# A minibinder against a PpiC domain-containing protein

The target is a PpiC domain-containing protein from Eubacteriales.

Target sequence: MGKTLEGVKPVTEEEISTYYEENKDRFTKGESVNASHILVDSEEKAKELLEQIQNGEISFEDAARANSSCPSKDNGGNLGEFTRGQMVPEFDQAAFAMNAGEVSGPVKTQFGYHLIKLIEKNEAKVYALDEIKEQIQDMVMKDKQQKAYQSKLNQLKIMYPVDKF

Starting binder sequence: SKSKKLSKKDKKFLKRIWKFMKRIADRILKKLKKIKGVSKKIVSRVASLLMRLMFMIYRYLARLLQ

Co-folded model of the target and the binder:
């Protein structure tokens, strides 16, 4: 009995194209942002920090280091890249409405008041077939191998039925 | 609009969970900074990851309570 890998035919161009079109949602990168934040206990403190940042008296990152109650403060408040729905609703709504380089006014959440600095905004992207052809080829080959393996298992069950003691 | 239906009791619970997670994250970061060979860049990446995880856990729990 040969290995399933050895019996599987190569992936065709038609199979790649069909897989791509049938699974196009999988080849879409949703929009994302890279943002930093400062969390403080009062709106008054948030407004004070915002004014200092806007006037150039302190950088956003230094204000975060000195004032934020969050673990990211030593990293200048940076949260890294995230997509919609990963943060609390008020934060998500504010961050995704901003432009890169912008600093928000105070955004109220259940934790207090946030200032948000939007560092980068990445638009949603549909990867072209040519960009991901090798990945699709591997995905289709894996699927063909799994189906061949399962088919071979079923064939063996028919040829070698379990004894009924 | 409907996300505003959390009870006062549920909001207090979520706030306690948030404070607990924050204490743990702070302890992890303090210990991480003391390890020889750990760069500021690595500490920064871990801090960002921990903060994102805290938000994700909070949001998930808030959904379950609605």
């Amino acid at each position: 009995m040969g290995k399933t890998l050895e019996g599987v035919k190569p992936v065709t161009e038609e199979e790649i194209s069909t897989y791509y079109e049938e699974n196009k949602d999988r080849f879409t990168k949703g929009e994302s942002v890279n943002a930093s934040h400062i969390l403080v206990d009062s709106e008054e403190k948030a407004k004070e920090l915002l004014e200092q940042i806007q006037n150039g008296e302190i950088s956003f990152e230094d204000a975060a280091r000195a004032n934020s109650s969050c673990p990211s403060k030593d990293n200048g408040g940076n949260l890294g890249e995230f997509t919609r729905g990963q943060m609390v609703p008020e934060f998500d709504q504010a961050a995704f409405a901003m432009n890169a380089g912008e600093v928000s006014g105070p955004v109220k959440t259940q934790f207090g008041y946030h200032l948000i600095k939007l560092i980068e905004k990445n638009e949603a992207k549909v990867y072209a077939l040519d960009e991901i052809k090798e990945q699709i080829q591997d995905m289709v080959m894996k699927d063909k191998q799994q189906k061949a393996y399962q088919s071979k298992l079923n064939q063996l069950k028919i040829m070698y039925p379990v004894d009924k003691f | 609009s409907k996300s505003k239906k959390l009870s006062k009791k549920d909001k207090k619970f979520l706030k306690r969970i948030w404070k607990f997670m924050k204490r743990i994250a702070d302890r992890i970061l303090k210990k991480l900074k003391k390890i020889k060979g750990v760069s500021k860049k690595i500490v920064s990446r871990v801090a960002s990851l921990l903060m994102r995880l805290m938000f994700m856990i909070y949001r998930y729990l808030a959904r379950l309570l609605q």

Computation, not experiment, supplies every structure and every effect on binding described here.

## The binder's second helix and its neighbour

Applied to the starting binder, aspartate in place of Leu29 with threonine in place of Arg52 is predicted to be detrimental to binding. Neither design settles into a reliable position on the target, so contacts cannot explain the difference. The edits put an acid in the first helix and remove a long basic side chain from the second. The starting binder remains the template, the best design so far, on which each new variant is built.

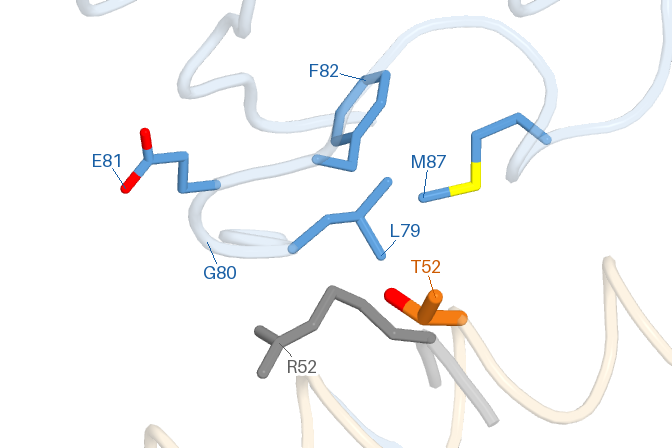
Threonine in place of binder Arg52 near target Leu79, Glu81 and Met87, with old side chains gray, new ones orange and target residues blue. Here and below, any dashes link polar atoms that lie close in one sampled model; the text goes by what most predictions agree on, which may be fewer bonds.

Histidine in place of Ala47, together with valine in place of Arg59, makes the binder bind worse in the prediction. One edit adds bulk to the second helix and the other removes a charge. The placement stays uncertain, and neither edit can be singled out.

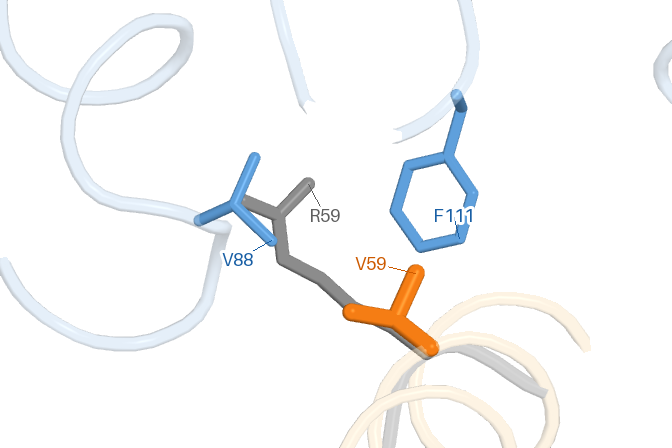
Valine in place of binder Arg59, with the old binder laid onto the new pose, near target Val88 and Phe111.

With lysine in place of Met51 and proline in place of Arg52, the binder is expected to grip the target less well. No dependable contacts are available for comparison. Proline lacks the amide hydrogen that a helical backbone uses for hydrogen bonding, so it may disturb the second helix, although the new charge beside it could also matter.

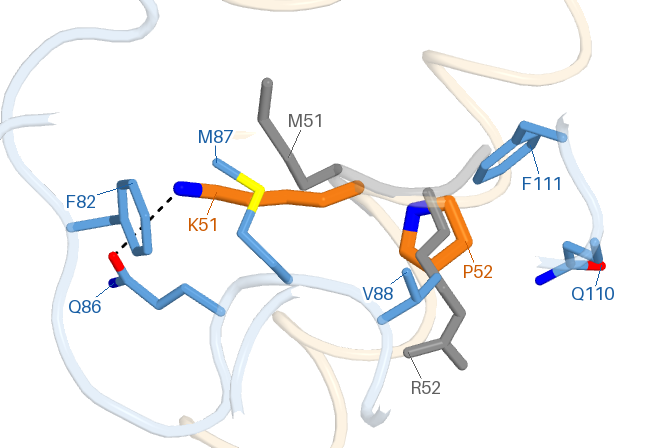
Lysine and proline in place of binder Met51 and Arg52, with the old binder laid onto the new pose, near target Phe82, Met87 and Phe111.

In the variant with tryptophan in place of Met51 and glutamine in place of Arg52, predicted binding is diminished. A large, rigid ring replaces a flexible chain, and its neighbour loses a positive charge. The complex is again too uncertain to show which change matters.

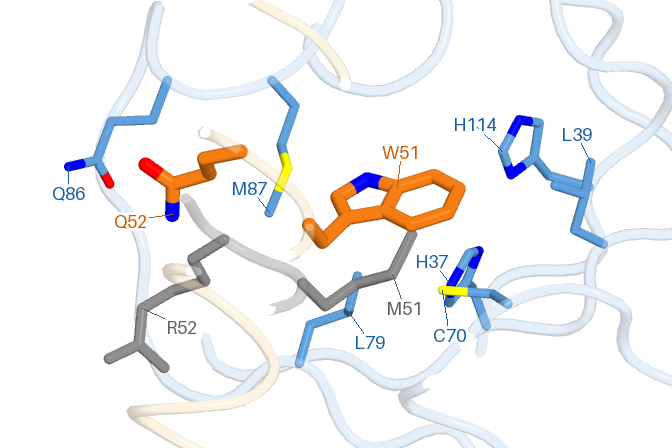
Tryptophan and glutamine in place of binder Met51 and Arg52, near target His37, Leu79 and Met87.

Histidine in place of Arg52 renders the binder less potent in the computation. The pose is still unresolved, but this edit stands alone, so the loss belongs to position 52. Histidine is shorter and mostly uncharged, which suggests that arginine's reach or charge is useful here.

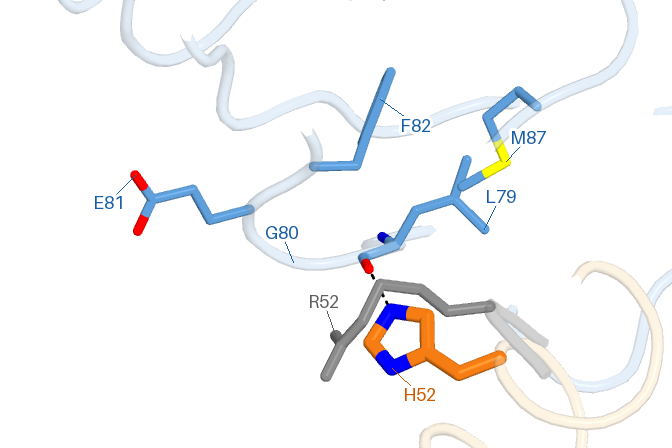
Histidine in place of binder Arg52, near target Leu79, Glu81 and Met87.

For the variant with glutamate in place of Lys22 and isoleucine in place of Phe55, the predicted strength of binding shrinks. It combines a charge reversal in the first helix with the loss of an aromatic ring in the second, and has no trustworthy interface from which to tell their effects apart.

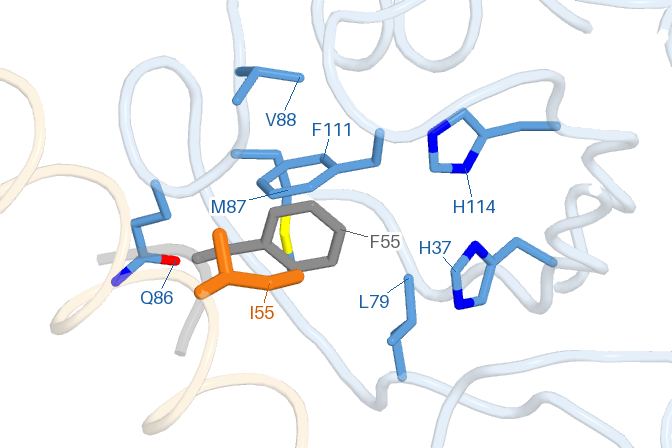
Isoleucine in place of binder Phe55, near target His37, Met87 and Val88.

Lysine in place of Arg59 is predicted to be roughly neutral for binding. Both side chains are long and positively charged, and neither gives a well-defined complex. The template stays as it is.

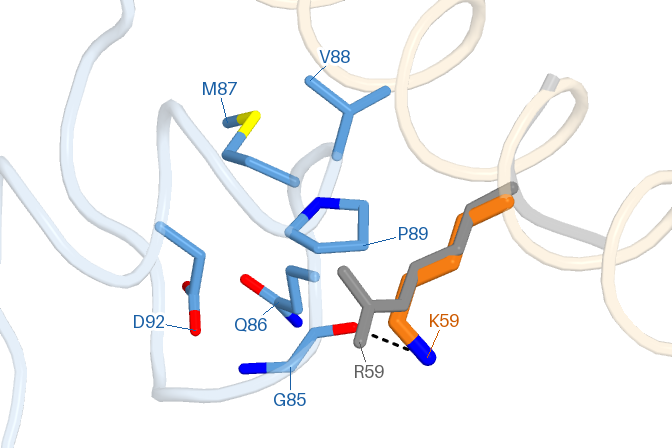
Lysine in place of binder Arg59, near target Gly85, Met87 and Asp92.

Valine in place of Phe55, with phenylalanine in place of Tyr58, makes the binder bind worse by calculation. The first edit shrinks a hydrophobic side chain into a branched one less suited to a helix, and the second removes a hydroxyl. With the pose undetermined, either could be responsible.

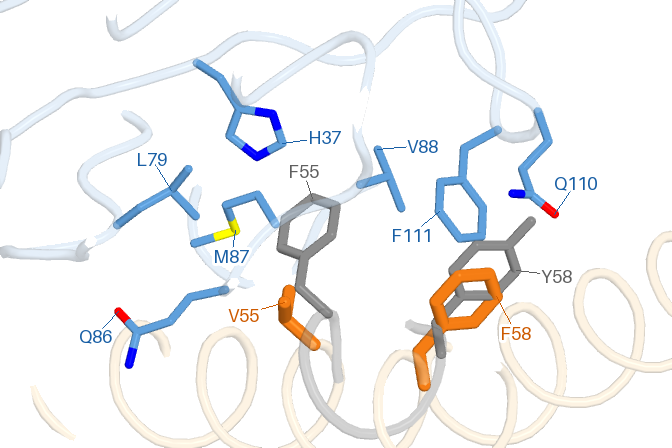
Valine and phenylalanine in place of binder Phe55 and Tyr58, near target Val88, Gln110 and Phe111.

## Around the target's Pro71, Asp74 and Asn75

With glycine in place of Ser44, the binder is predicted to grip the target far better. A well-defined complex now appears, in which the backbone of Gly44 forms a hydrogen bond with the target's Asn75. Glycine usually costs a helix some stability, but having no side chain plausibly lets this part of the second helix approach the target closely. This variant becomes the template.

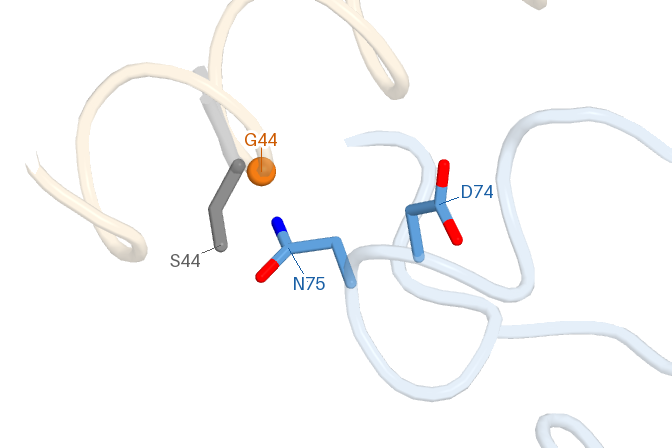
Glycine in place of binder Ser44, near target Asp74 and Asn75.

In the variant with lysine in place of Arg45 and tyrosine in place of Ala47, computed binding is greatly diminished. In the template, Arg45 only grazes the target's Asn75, while Ala47 lies in light contact with the target's Pro71, Ser72 and Asp74. After the edits the defined pose is gone. A tyrosine ring may be too large for the space alanine occupies, though the lysine is not tested separately.

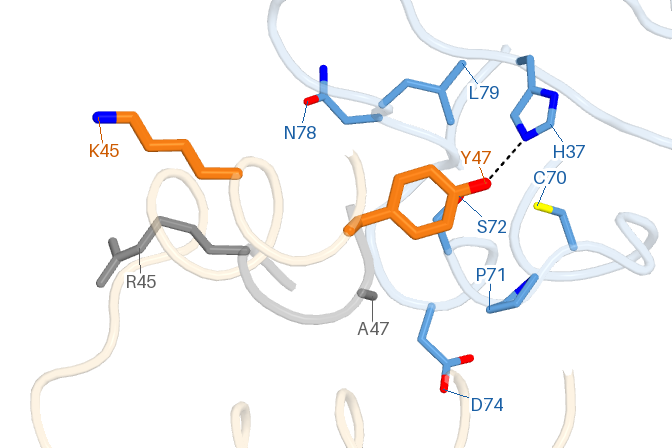
Lysine and tyrosine in place of binder Arg45 and Ala47, near target Pro71, Ser72 and Asp74.

Alanine in place of Lys22 renders the binder less potent in the prediction. The lysine donates a hydrogen bond to the backbone of the target's Ser69 and rests against the target's Pro71, whereas alanine merely brushes Ser69. Elsewhere, the binder's Phe55 loses contact with the target's His37. Lysine seems to serve with both its charged tip and its hydrocarbon stem, and a methyl group replaces neither.

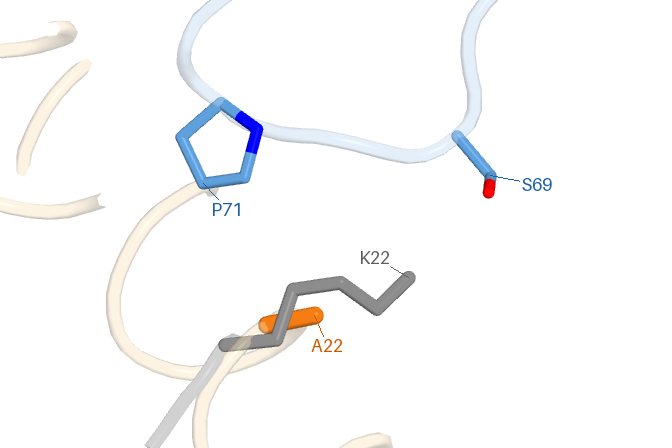
Alanine in place of binder Lys22, near target Ser69 and Pro71.

For the variant with tryptophan in place of Leu29 and arginine in place of Lys33, the expected strength of binding falls sharply. In the template, Leu29 lies against the target's Pro71 and Lys33 forms a salt bridge with the target's Asp74. The variant has no reliable placement. Since arginine keeps the charge, crowding by tryptophan is the likelier cause, but the pair does not establish it.

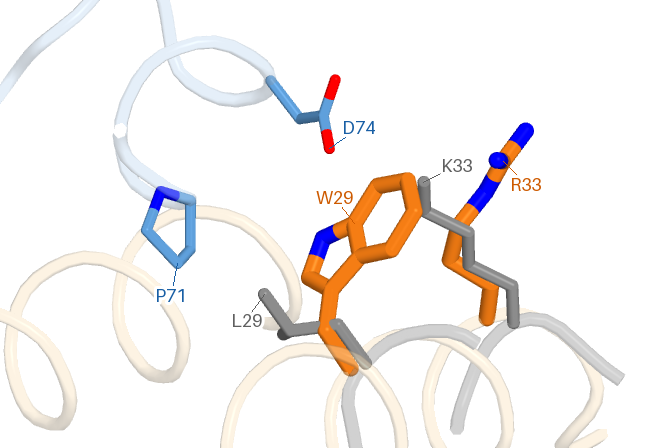
Tryptophan and arginine in place of binder Leu29 and Lys33, near target Pro71 and Asp74.

## From the target's Ser72 to its Met87 loop

Applied to the Gly44 template, methionine in place of Phe55 with leucine in place of Arg59 is predicted to be highly beneficial. Phe55 contacts the target's His37, Met87 and Val88; methionine keeps the latter two and trades His37 for Phe111. Arg59 hydrogen-bonds to the backbone of the target's Gly85 and Met87, while leucine instead nestles against the target's Gln86, Met87 and Val88. The binder's Arg52 also loses its contact with target Met87.

Flexible or compact nonpolar side chains may fit this largely hydrophobic patch better, although the gain belongs to the pair. Both edits are carried forward in the template.

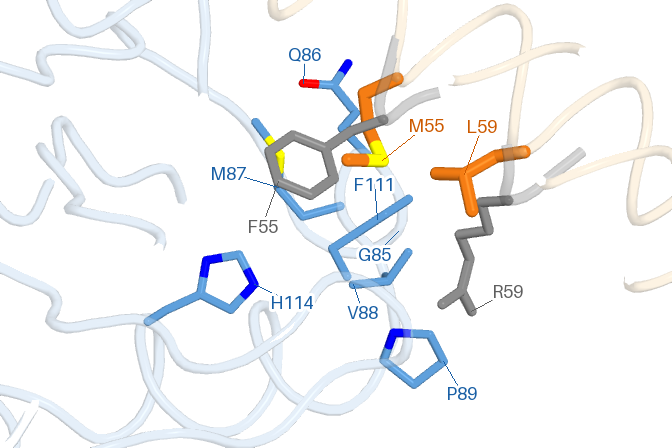
Methionine and leucine in place of binder Phe55 and Arg59, near target Met87, Val88 and Phe111.

Glutamine in place of Arg52, together with glutamate in place of Met54, makes the binder bind far worse in the model. The template's Arg52 hydrogen-bonds to the backbone of the target's Leu79, and its Met54 lies against the target's Pro71. The variant can no longer be placed with confidence. Glutamine may fall short of that backbone, and glutamate brings a charge to a nonpolar contact, so both edits could contribute.

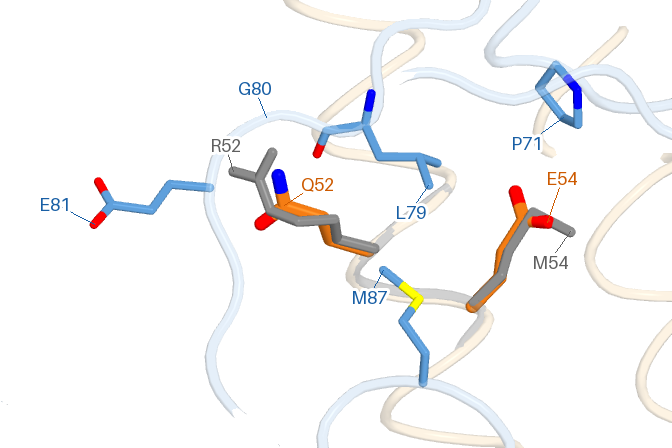
Glutamine and glutamate in place of binder Arg52 and Met54, with the variant laid onto the earlier pose, near target Pro71 and Leu79.

With isoleucine in place of Val43 and serine in place of Met51, the binder is computed to grip the target better. Val43 skims the target's Asp74, and isoleucine makes no consistent contact. Met51 leans on the target's Cys70, Ser72 and Leu79, whereas serine sits against Ser72 and hydrogen-bonds to its backbone.

The neighbours shift too. The binder's Arg52 regains target Met87 and its Met56 meets target Gln86, while its Met55 leaves target Val88 and Phe111 and its Leu59 draws back from Gln86. The contacts point to serine, a small donor that may let the helix reseat, but neither edit is isolated. Both enter the template.

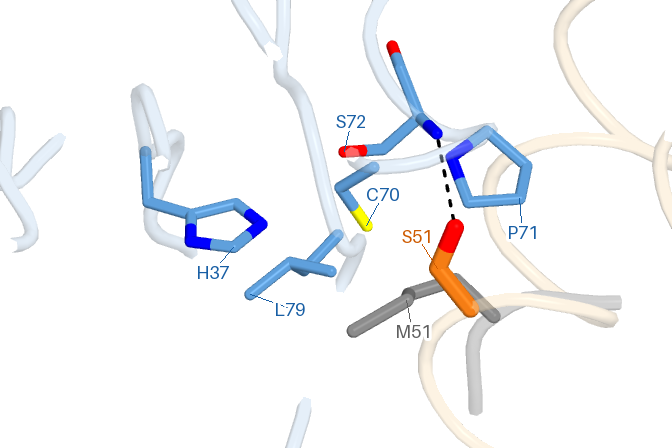
Serine in place of binder Met51, near target Cys70, Ser72 and Leu79.

In the variant with arginine in place of Leu59, predicted binding is preserved. Leucine now makes only glancing contact with the target's Gly85 to Pro89. Arginine restores hydrogen bonds to the backbone of the target's Gly85 and Met87 and also lies against its Pro89. These additions bring no clear gain, perhaps because they are offset by the cost of taking a charged group out of water. The result hints that Met55 mattered more in the earlier pair, though the background has since changed. The template keeps leucine.

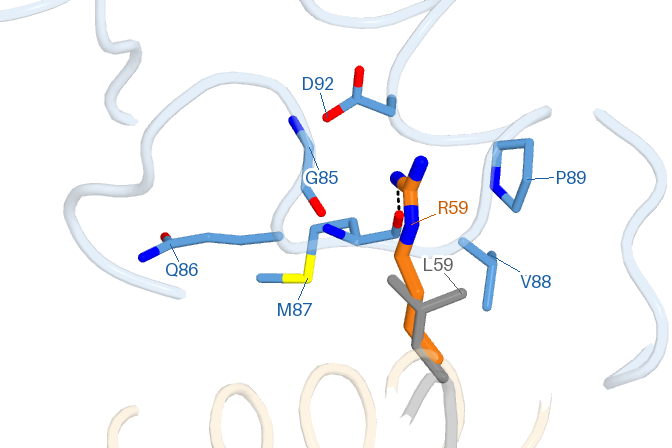
Arginine in place of binder Leu59, near target Gly85, Met87 and Pro89.

Alanine in place of Lys22, combined with arginine in place of Leu59, renders the binder less potent by prediction. Arg59 again hydrogen-bonds to the backbone of the target's Gly85 and Met87. Lys22 had rested against the target's Ser69, and alanine leaves just a faint contact with the target's Pro71. Because arginine alone is about neutral, the loss most likely comes from shortening residue 22, as it does in the earlier single edit.

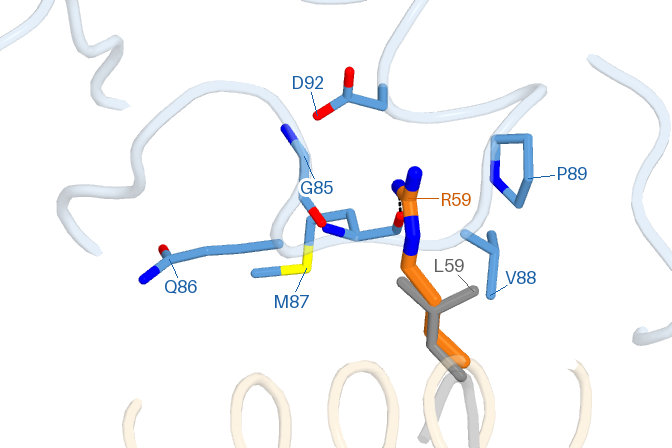
Arginine in place of binder Leu59, near target Gly85, Gln86 and Met87.

For the variant with arginine in place of Met55, the modelled strength of binding drops steeply. Methionine lies against the target's Met87, and with arginine the defined pose disappears. The likely reason is that a bulky charged group is poorly accommodated on a hydrophobic surface. The template is unchanged.

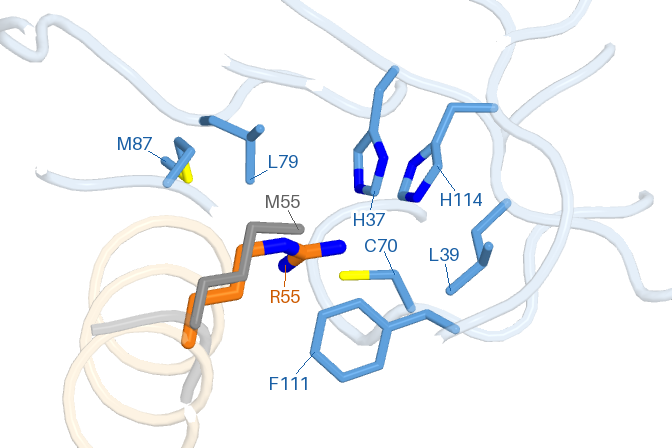
Arginine in place of binder Met55, near target His37, Met87 and Phe111.

## The interface as a whole

The best design overall carries Ile43, Gly44, Ser51, Met55 and Leu59. It has a confidently modelled interface and is predicted to bind far better than the starting binder.

Final binder sequence: SKSKKLSKKDKKFLKRIWKFMKRIADRILKKLKKIKGVSKKIIGRVASLLSRLMMMIYLYLARLLQ

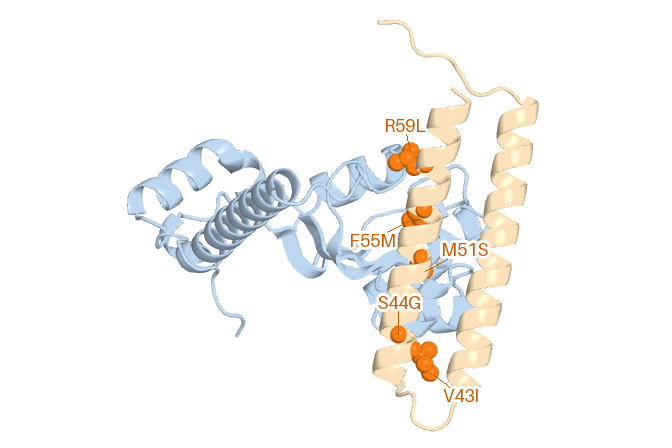
The whole final complex, with the target pale blue, the binder pale orange and the side chains that differ from the start as orange spheres.

The predictions favor small residues where the binder's second helix meets the target's Ser72 and Asn75. Glycine at 44 has the clearest support. Serine at 51 bonds to the backbone of target Ser72, and the binder's Ser48, never edited, bonds to target Asn75 and the backbone of Asn78.

They favor nonpolar side chains on the target's hydrophobic surfaces. The binder's Ala25, Leu29 and Met54 cover target Pro71, and its Met55 meets target Met87. Also present, though not tested singly, are binder Met56 against target Gln86, and binder Trp18 and Tyr58 against target Phe111, with the tyrosine also touching target Val88 and hydrogen-bonding to Gln110.

Long basic side chains complete the interface: binder Lys22 at target Ser69, Lys33 at target Asp74, and Arg52 at the backbone of target Leu79. Position 59 accepts either leucine or arginine.

The predictions argue against arginine at 55 and against shortening residue 22 or 52. On the weaker evidence of paired edits, they also discourage large rings at 29 and 47 and an acid at 54.